Engineer: The target is bacterial holo-[acyl-carrier-protein] synthase.

Target sequence: MIEGIGIDIVEVERFKGAIERRGEGFLKRLFTDREILYARGKRRPEVHLAARFAAKVCVIKAFGSPLRFREVEILNEASGRPVVFAKALDKDFRISISITHDGGLAVAEALIERL

Starting minibinder: GRSEKKKEKIIEKLANLIANNPELREMIFKDKFLDALFKKNKKAKKALKKIKKKYKKDPKKAGKELVKLLEKVNKEIPIEERVDEFDKLAEESQ

Structure prediction before any mutation:
């Protein structure tokens, strides 16, 4: 049963600019240490962070109850496939996300299913 | 260029998703963050109203126009302010 769906679009350079203006504290408002470590290991960390931000927005909107950004953690399997962890959704829901980045945009969608 | 062509493909994918999913469309229309943005931007508010009506006749075209409108409105708001609005909503729910 579909609980909710979310979509968000983020311009990578605008997201990068926000992080640069606000610094590490703002980055840690949005991301866990694991997410930051993952992105820093990539060729273009700003793309991966912008994509995770968009995906977190999608999950929060799809759930329909407010969550903090750090309460939605997006990690990757060895395959590179994104996986979502959110304590509030742990037992009763399945969260599927899709992330695409190209043309300077990061685009995400999320589907939350009640089990 | 290639970058704009890739961007248009992404917009088209999202437009089709919204056109084919009335529940997603209603969630977008009820988005409190977007509602606040449209109240401040009279031109965008008018555009949204026209798009809502267009879904009856041409959902695919309406979807494309909606995605472009959302992209435009999101560009007008600093990322920091978007984050603060989400945190504000989280605080108010407690």

All structures and binding outcomes here are predictions from modeled complexes, not measurements.

The first trial puts methionine in place of the binder's Ile18 in helix 1, with glutamine in place of Ile79 and arginine in place of Leu89 in helix 6. How does it fare?

Analyst: It ranks worse, so the starting design remains the current lead. Met18 still touches target Ile7, and Arg89 settles against target Pro66. Ile79 lay against the target's Phe15, Ala18 and Phe53, but Gln79 keeps only Phe15. A polar amide probably suits that greasy patch poorly.

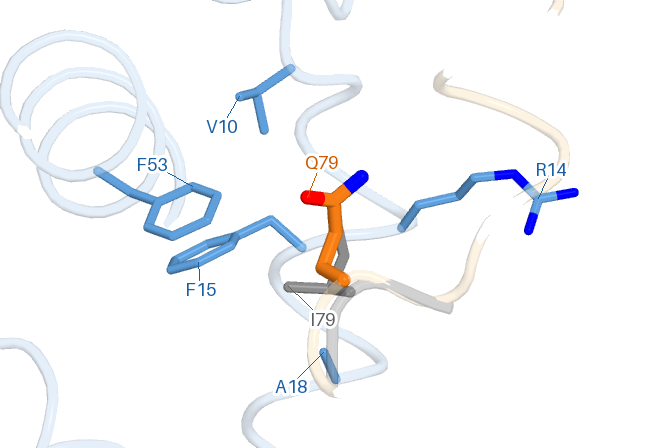
Glutamine in place of Ile79 near target Phe15, Ala18 and Phe53, with the old side chain gray, the new one orange and target residues blue. The close-ups each come from a single predicted structure, whose polar contacts are dashed; a bond that most other predictions lack is treated as absent in the text.

Engineer: What about proline in place of Asn21, in a loop, and alanine in place of Ile79?

Analyst: The pair comes out behind in the prediction. Neither residue at binder position 21 holds a target contact, though proline could constrain the loop. Ala79 loses target Ala18 and Phe53, suggesting that this patch needs bulk as well as nonpolar character.

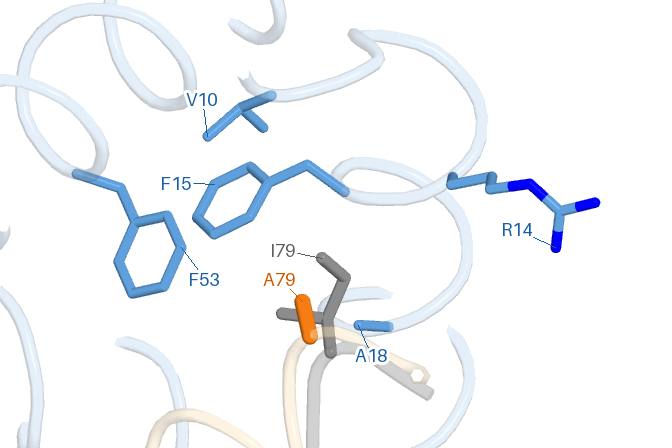
Alanine in place of Ile79, with target Phe15, Ala18 and Phe53.

Engineer: And leucine in place of Val67 in helix 5, with lysine in place of Asp87 in helix 6?

Analyst: That ranks far worse, and no reliable complex emerges. Val67 only grazed target Ile9, whereas Asp87 formed a salt bridge with target Arg29. Reversing the charge beside the target's Arg29 and Arg68 is a plausible cause, though the leucine may contribute.

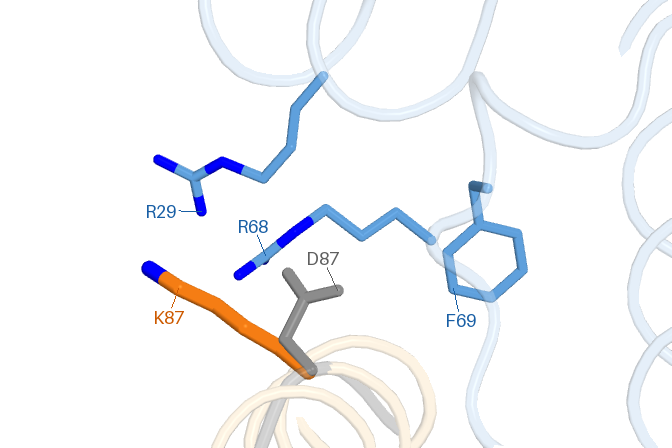
Lysine in place of Asp87, with target Arg29, Arg68 and Phe69.

Engineer: Next is alanine in place of Leu14 in helix 1, and isoleucine in place of Phe86 in helix 6.

Analyst: This ranks better and becomes the current lead. Ala14 gives up most of leucine's packing on the target's Ile7, Ile9 and Val107. Ile86 keeps target Ile60 and Phe69 but draws back from Val57 and Lys61. Binder Ile10 and Leu17 gain contact with target His101 and Glu109 respectively, so smaller side chains may let the helices seat differently.

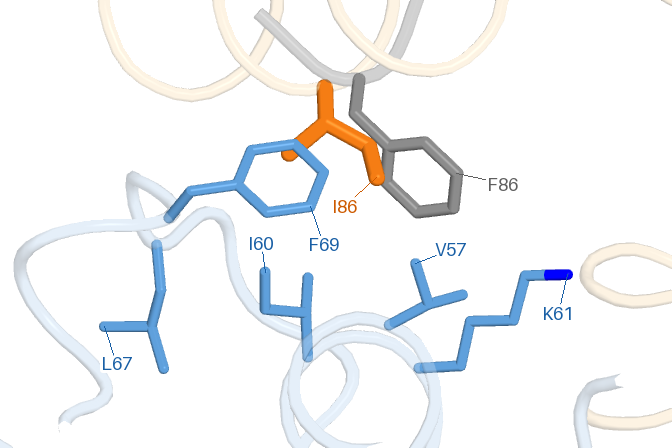
Isoleucine in place of Phe86, with target Val57, Ile60, Lys61 and Phe69.

Engineer: How about tryptophan in place of Asn74 in helix 5, and phenylalanine in place of Ile86?

Analyst: Together they are computed to be unfavorable. Phe86 recovers its earlier contacts, but Trp74 merely brushes the target, where asparagine hydrogen-bonded to target Asp8 and the backbone of Ile9. Either losing those bonds or restoring the ring could be responsible.

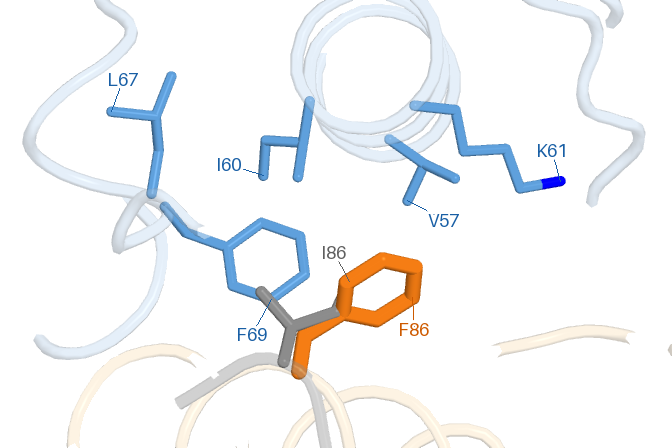
Phenylalanine in place of Ile86, with target Val57, Ile60, Lys61 and Phe69.

Engineer: Consider tyrosine in place of Ala14, asparagine in place of Glu71 in helix 5, and threonine in place of Ala90 in helix 6.

Analyst: The ranking is about the same, so none carries forward. Tyr14 rests on target Ile7 and Val107, Asn71 replaces a like-charge encounter with target Glu11 by a hydrogen bond, and position 90 shifts from target Arg68 to Pro66. Evidently position 14 need not be small.

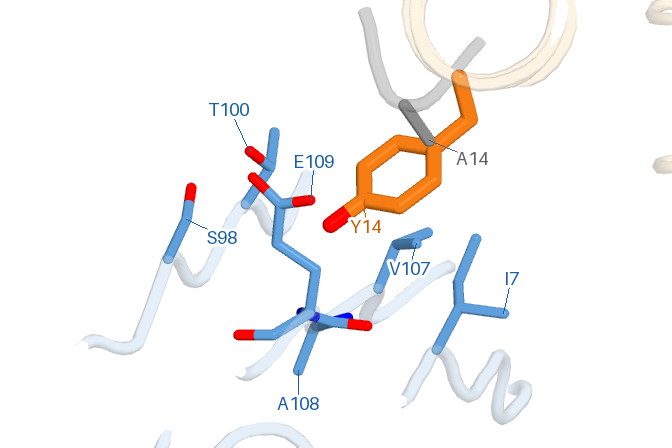
Tyrosine in place of Ala14, with target Ile7, Val107 and Glu109.

Engineer: What happens with leucine in place of Lys7 in helix 1, and tryptophan in place of Val83 in helix 6?

Analyst: The design falls far behind in the prediction, with no dependable binding arrangement. Lys7 leaned on target Leu105, while Val83 nestled among the target's Phe26, Leu30, Phe53 and Phe69. Tryptophan probably overfills that pocket, although the two changes cannot be separated.

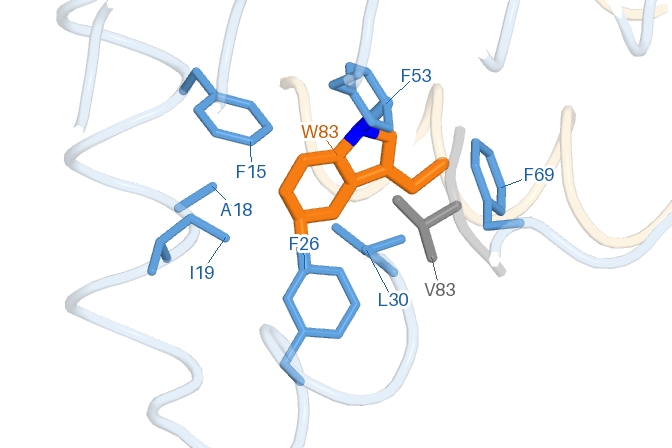
Tryptophan in place of Val83, with target Phe26, Leu30, Phe53 and Phe69.

Engineer: And phenylalanine in place of Ile18, with tyrosine in place of Glu71?

Analyst: It ranks about level with the current lead, which stays. Phe18 makes fuller contact with target Ile7, and Tyr71 hydrogen-bonds to target Glu11. However, binder Lys6 and Lys7 lose their packing on target Asp102 and Leu105, perhaps offsetting the gains.

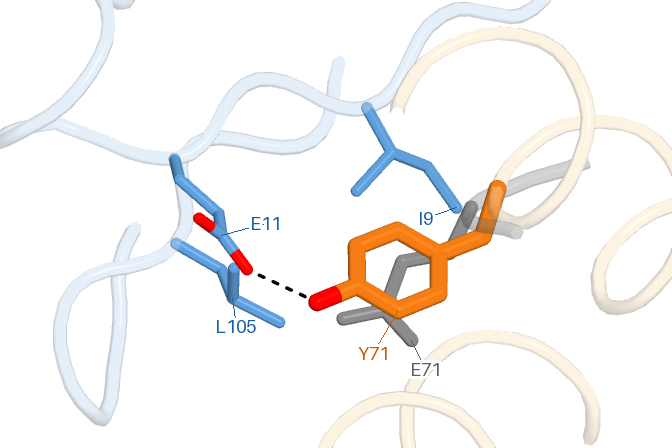
Tyrosine in place of Glu71, with target Ile9, Glu11 and Leu105.

Engineer: Take tyrosine in place of Ser3 in helix 1, and tryptophan in place of Ile79.

Analyst: That is computed to be strongly unfavorable. Tyr3 extends onto target Gly103 and Gly104, and Trp79 adds target Val10 and Arg14 to isoleucine's partners. Extra contact does not explain a loss, but binder Glu80 leaves target Ala18, hinting that the large ring displaces helix 6.

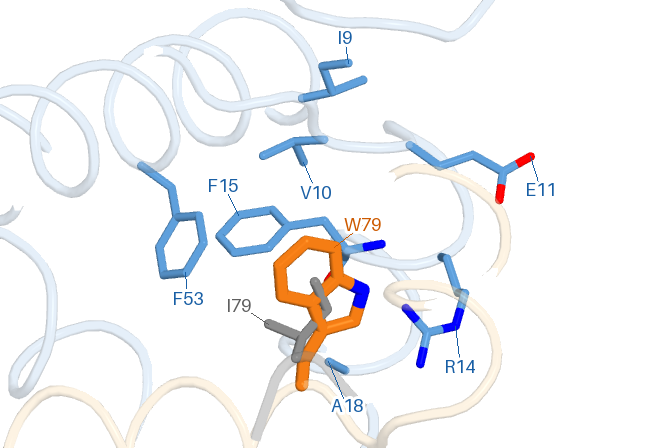
Tryptophan in place of Ile79, with target Val10, Arg14, Phe15, Ala18 and Phe53.

Engineer: What of glutamine in place of Glu71, and isoleucine in place of Ala90?

Analyst: The prediction is essentially unchanged, and neither is kept. Gln71 hydrogen-bonds to target Glu11 and trades Ile9 for Leu105. Ile90 moves onto target Pro66 as binder Ser93 leaves it. Removing the acid at position 71 again brings no clear benefit.

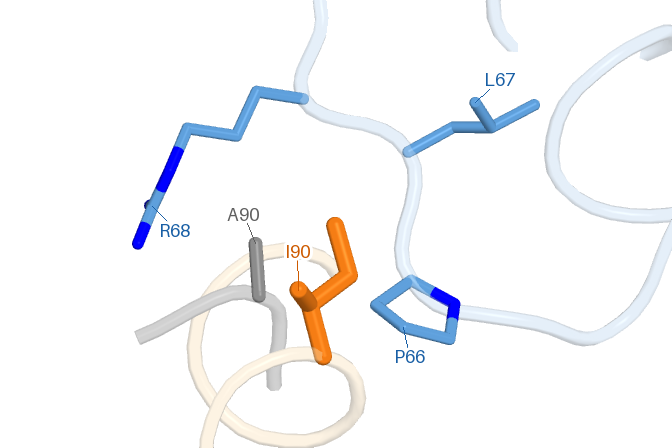
Isoleucine in place of Ala90, with target Pro66, Leu67 and Arg68.

Engineer: Now methionine in place of Asn74, tyrosine in place of Val83, and tyrosine in place of Asp84 in helix 6.

Analyst: This set ranks worse. Met74 loses asparagine's hydrogen bonds, bonding to target Arg14 only through backbone. Tyr83 exchanges target Phe53 for Arg29, and Tyr84 gives up the salt bridge to that arginine. Any of these losses could matter.

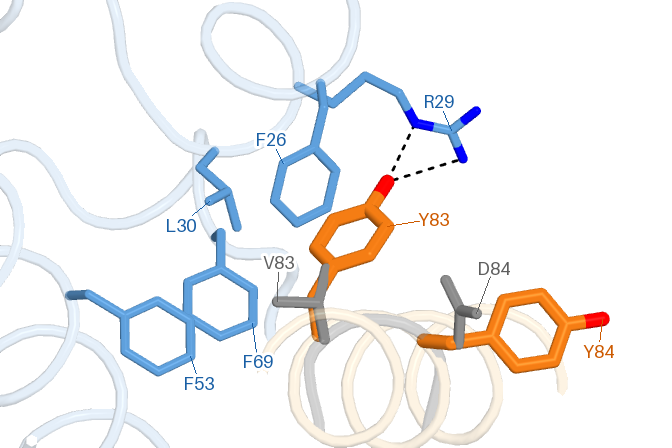
Tyrosines in place of Val83 and Asp84, with target Phe26, Arg29, Leu30, Phe53 and Phe69.

Engineer: How do threonine in place of Arg82 and isoleucine in place of Asp87 do, both in helix 6?

Analyst: They come out far behind in the prediction. Thr82 loses the salt bridge to target Asp8, and Ile87 touches target Arg29 and Phe69 but offers no charge. Losing two ion pairs apparently outweighs relieving Arg82's like-charge approach to target Lys61.

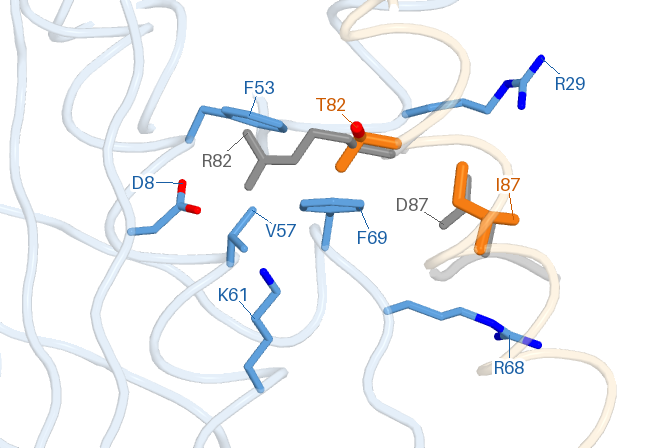
Threonine in place of Arg82 and isoleucine in place of Asp87, with target Asp8, Arg29, Lys61 and Phe69.

Engineer: Next come arginine in place of Lys7, phenylalanine in place of Leu17 in helix 1, and histidine in place of Glu71.

Analyst: The trio comes out ahead in the prediction and forms the current lead. Arg7 adds a salt bridge to target Glu11 and a hydrogen bond to the backbone of target Gly103. His71 hydrogen-bonds to the same glutamate while lying against target Ile9 and Leu105. Phe17, like leucine, rests on target Glu109. Better pairing around Glu11 may help, but the credit is shared.

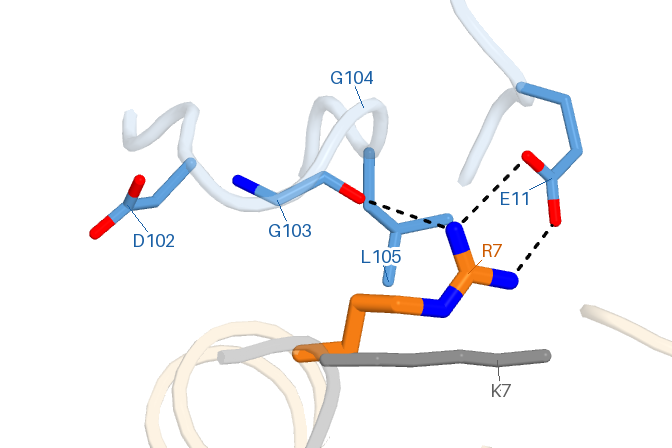
Arginine in place of Lys7, with target Glu11, Gly103 and Leu105.

Engineer: And lysine in place of Arg7, with isoleucine in place of Leu70 in helix 5?

Analyst: The ranking hardly moves, so the current lead stands. Lys7 loses both polar links, but binder Lys75 takes up a salt bridge with target Glu11, and Ile70 sits more firmly on target Ile7. Arginine therefore seems dispensable in this setting.

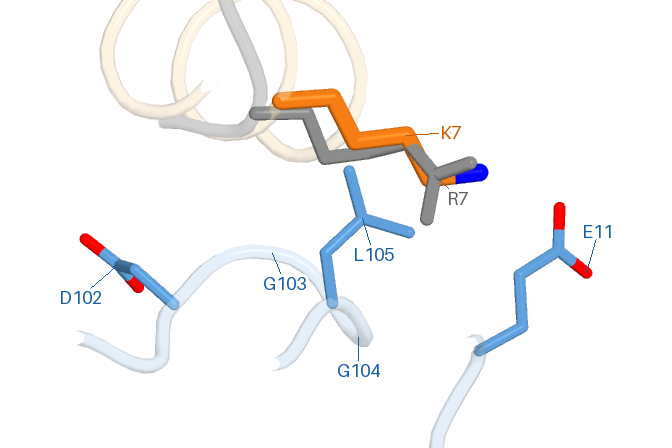
Lysine in place of Arg7, with target Glu11, Gly103 and Leu105.

Engineer: What about valine in place of Ile28 in helix 2, and tyrosine in place of His71?

Analyst: That is computed to be unfavorable. Tyr71 reproduces histidine's contacts, whereas the shorter Val28 no longer reaches target Ile5. The lost nonpolar contact is the likelier cause.

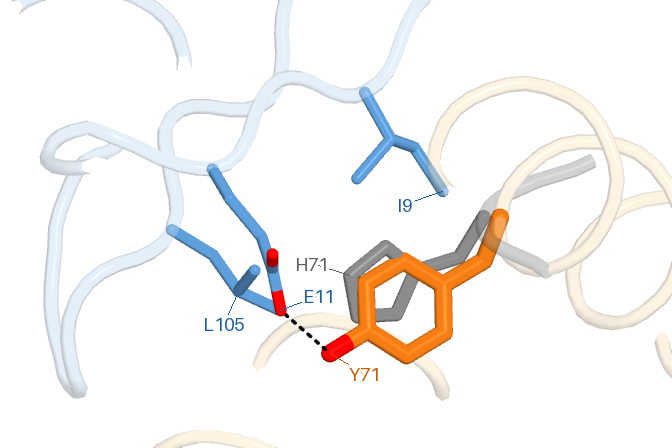
Tyrosine in place of His71, with target Ile9, Glu11 and Leu105.

Engineer: Consider arginine in place of Lys75 in helix 5, and tyrosine in place of Ala90.

Analyst: It ranks about the same and is not kept. Arg75 gains a salt bridge to target Glu11 as binder Arg7 loses its own, apparently a simple exchange. Tyr90 spreads from target Pro66 onto Leu67 and Arg68 without evident benefit.

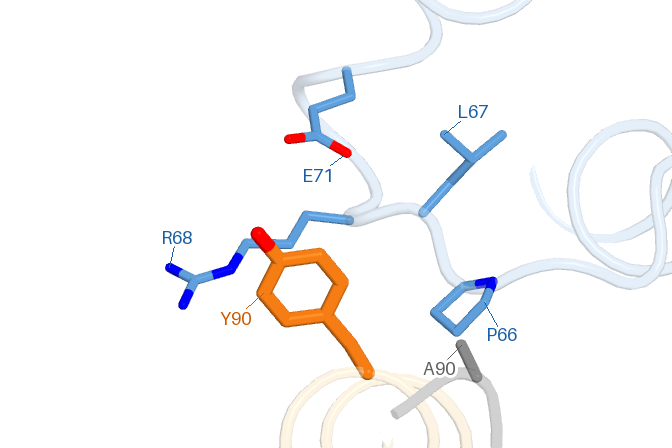
Tyrosine in place of Ala90, with target Pro66, Leu67 and Arg68 and the old binder overlaid on the new pose.

Engineer: How about valine in place of Ile10 in helix 1, and leucine in place of Met27 in helix 2?

Analyst: The pair is computed to be favorable, giving a new current lead. Val10 retains the target's Thr100, His101, Asp102 and Val107, while Leu27 keeps target Ile2 but loses Gly4. Those contacts don't explain the gain. Closer seating might, since binder Ala14, Leu70 and Leu89 now meet target Val107, Ile7 and Pro66 respectively.

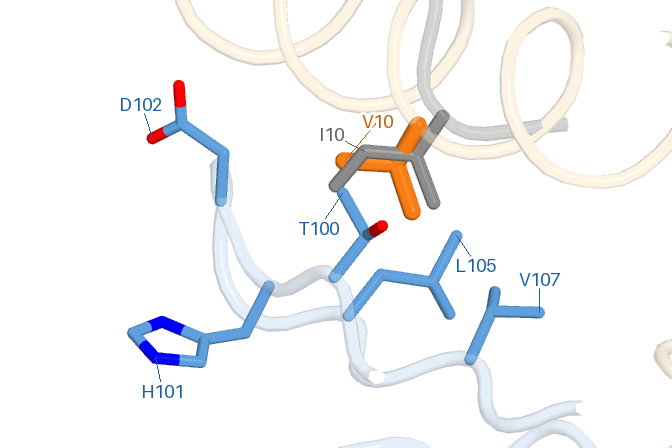
Valine in place of Ile10, with target Thr100, His101, Asp102 and Val107.

Engineer: And lysine in place of Arg7, with aspartate in place of Ala14?

Analyst: This ranks far worse. Lys7 loses target Gly103 but keeps the salt bridge to target Glu11. Asp14 trades nonpolar contact with target Val107 for a negative charge beside target Glu109. Since lysine was tolerated earlier, the aspartate is the main suspect.

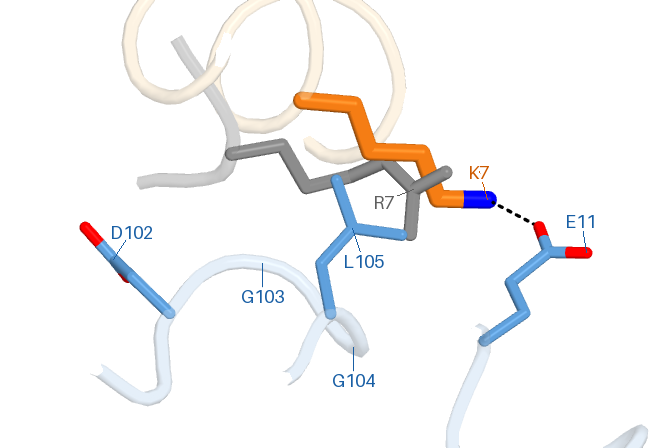
Lysine in place of Arg7, with target Glu11, Gly103 and Leu105.

Engineer: Which design is best overall?

Analyst: The current lead, carrying Arg7, Val10, Ala14, Phe17, Leu27, His71 and Ile86. It ranks far better than the start, with a confidently predicted interface.

Its sequence: GRSEKKREKVIEKAANFIANNPELRELIFKDKFLDALFKKNKKAKKALKKIKKKYKKDPKKAGKELVKLLHKVNKEIPIEERVDEIDKLAEESQ

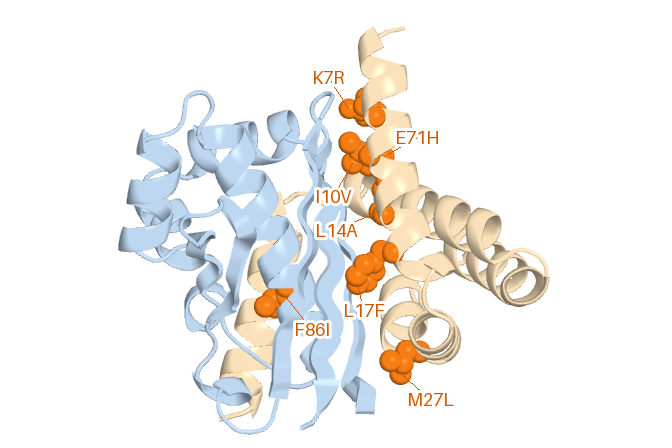
The whole final complex, with the target pale blue, the binder pale orange and side chains that differ from the start as orange spheres.

Engineer: What does this target want from a binder?

Analyst: The predictions favor moderately sized, branched nonpolar residues on helix 6: Ile79 against target Phe15 and Phe53, Val83 in the pocket lined by target Phe26 and Leu30, and Ile86 against target Ile60 and Phe69. Around them they favor binder Arg82 opposite target Asp8, binder Asp84 and Asp87 opposite target Arg29, and binder Asn74 hydrogen-bonding to the target's strand.

Along the target's sheet, they favor nonpolar side chains at binder positions 10, 17, 27 and 28, an uncharged one at 14, and a basic residue at 7 with a hydrogen-bonding one at 71 near target Glu11. Binder position 90 tolerates several sizes.

Since the substitutions came in groups, the cautions are inferences: avoid large rings at binder positions 79 and 83, a tiny or polar residue at 79, an acid at 14, and loss of the polar partners at 74, 82, 84 and 87.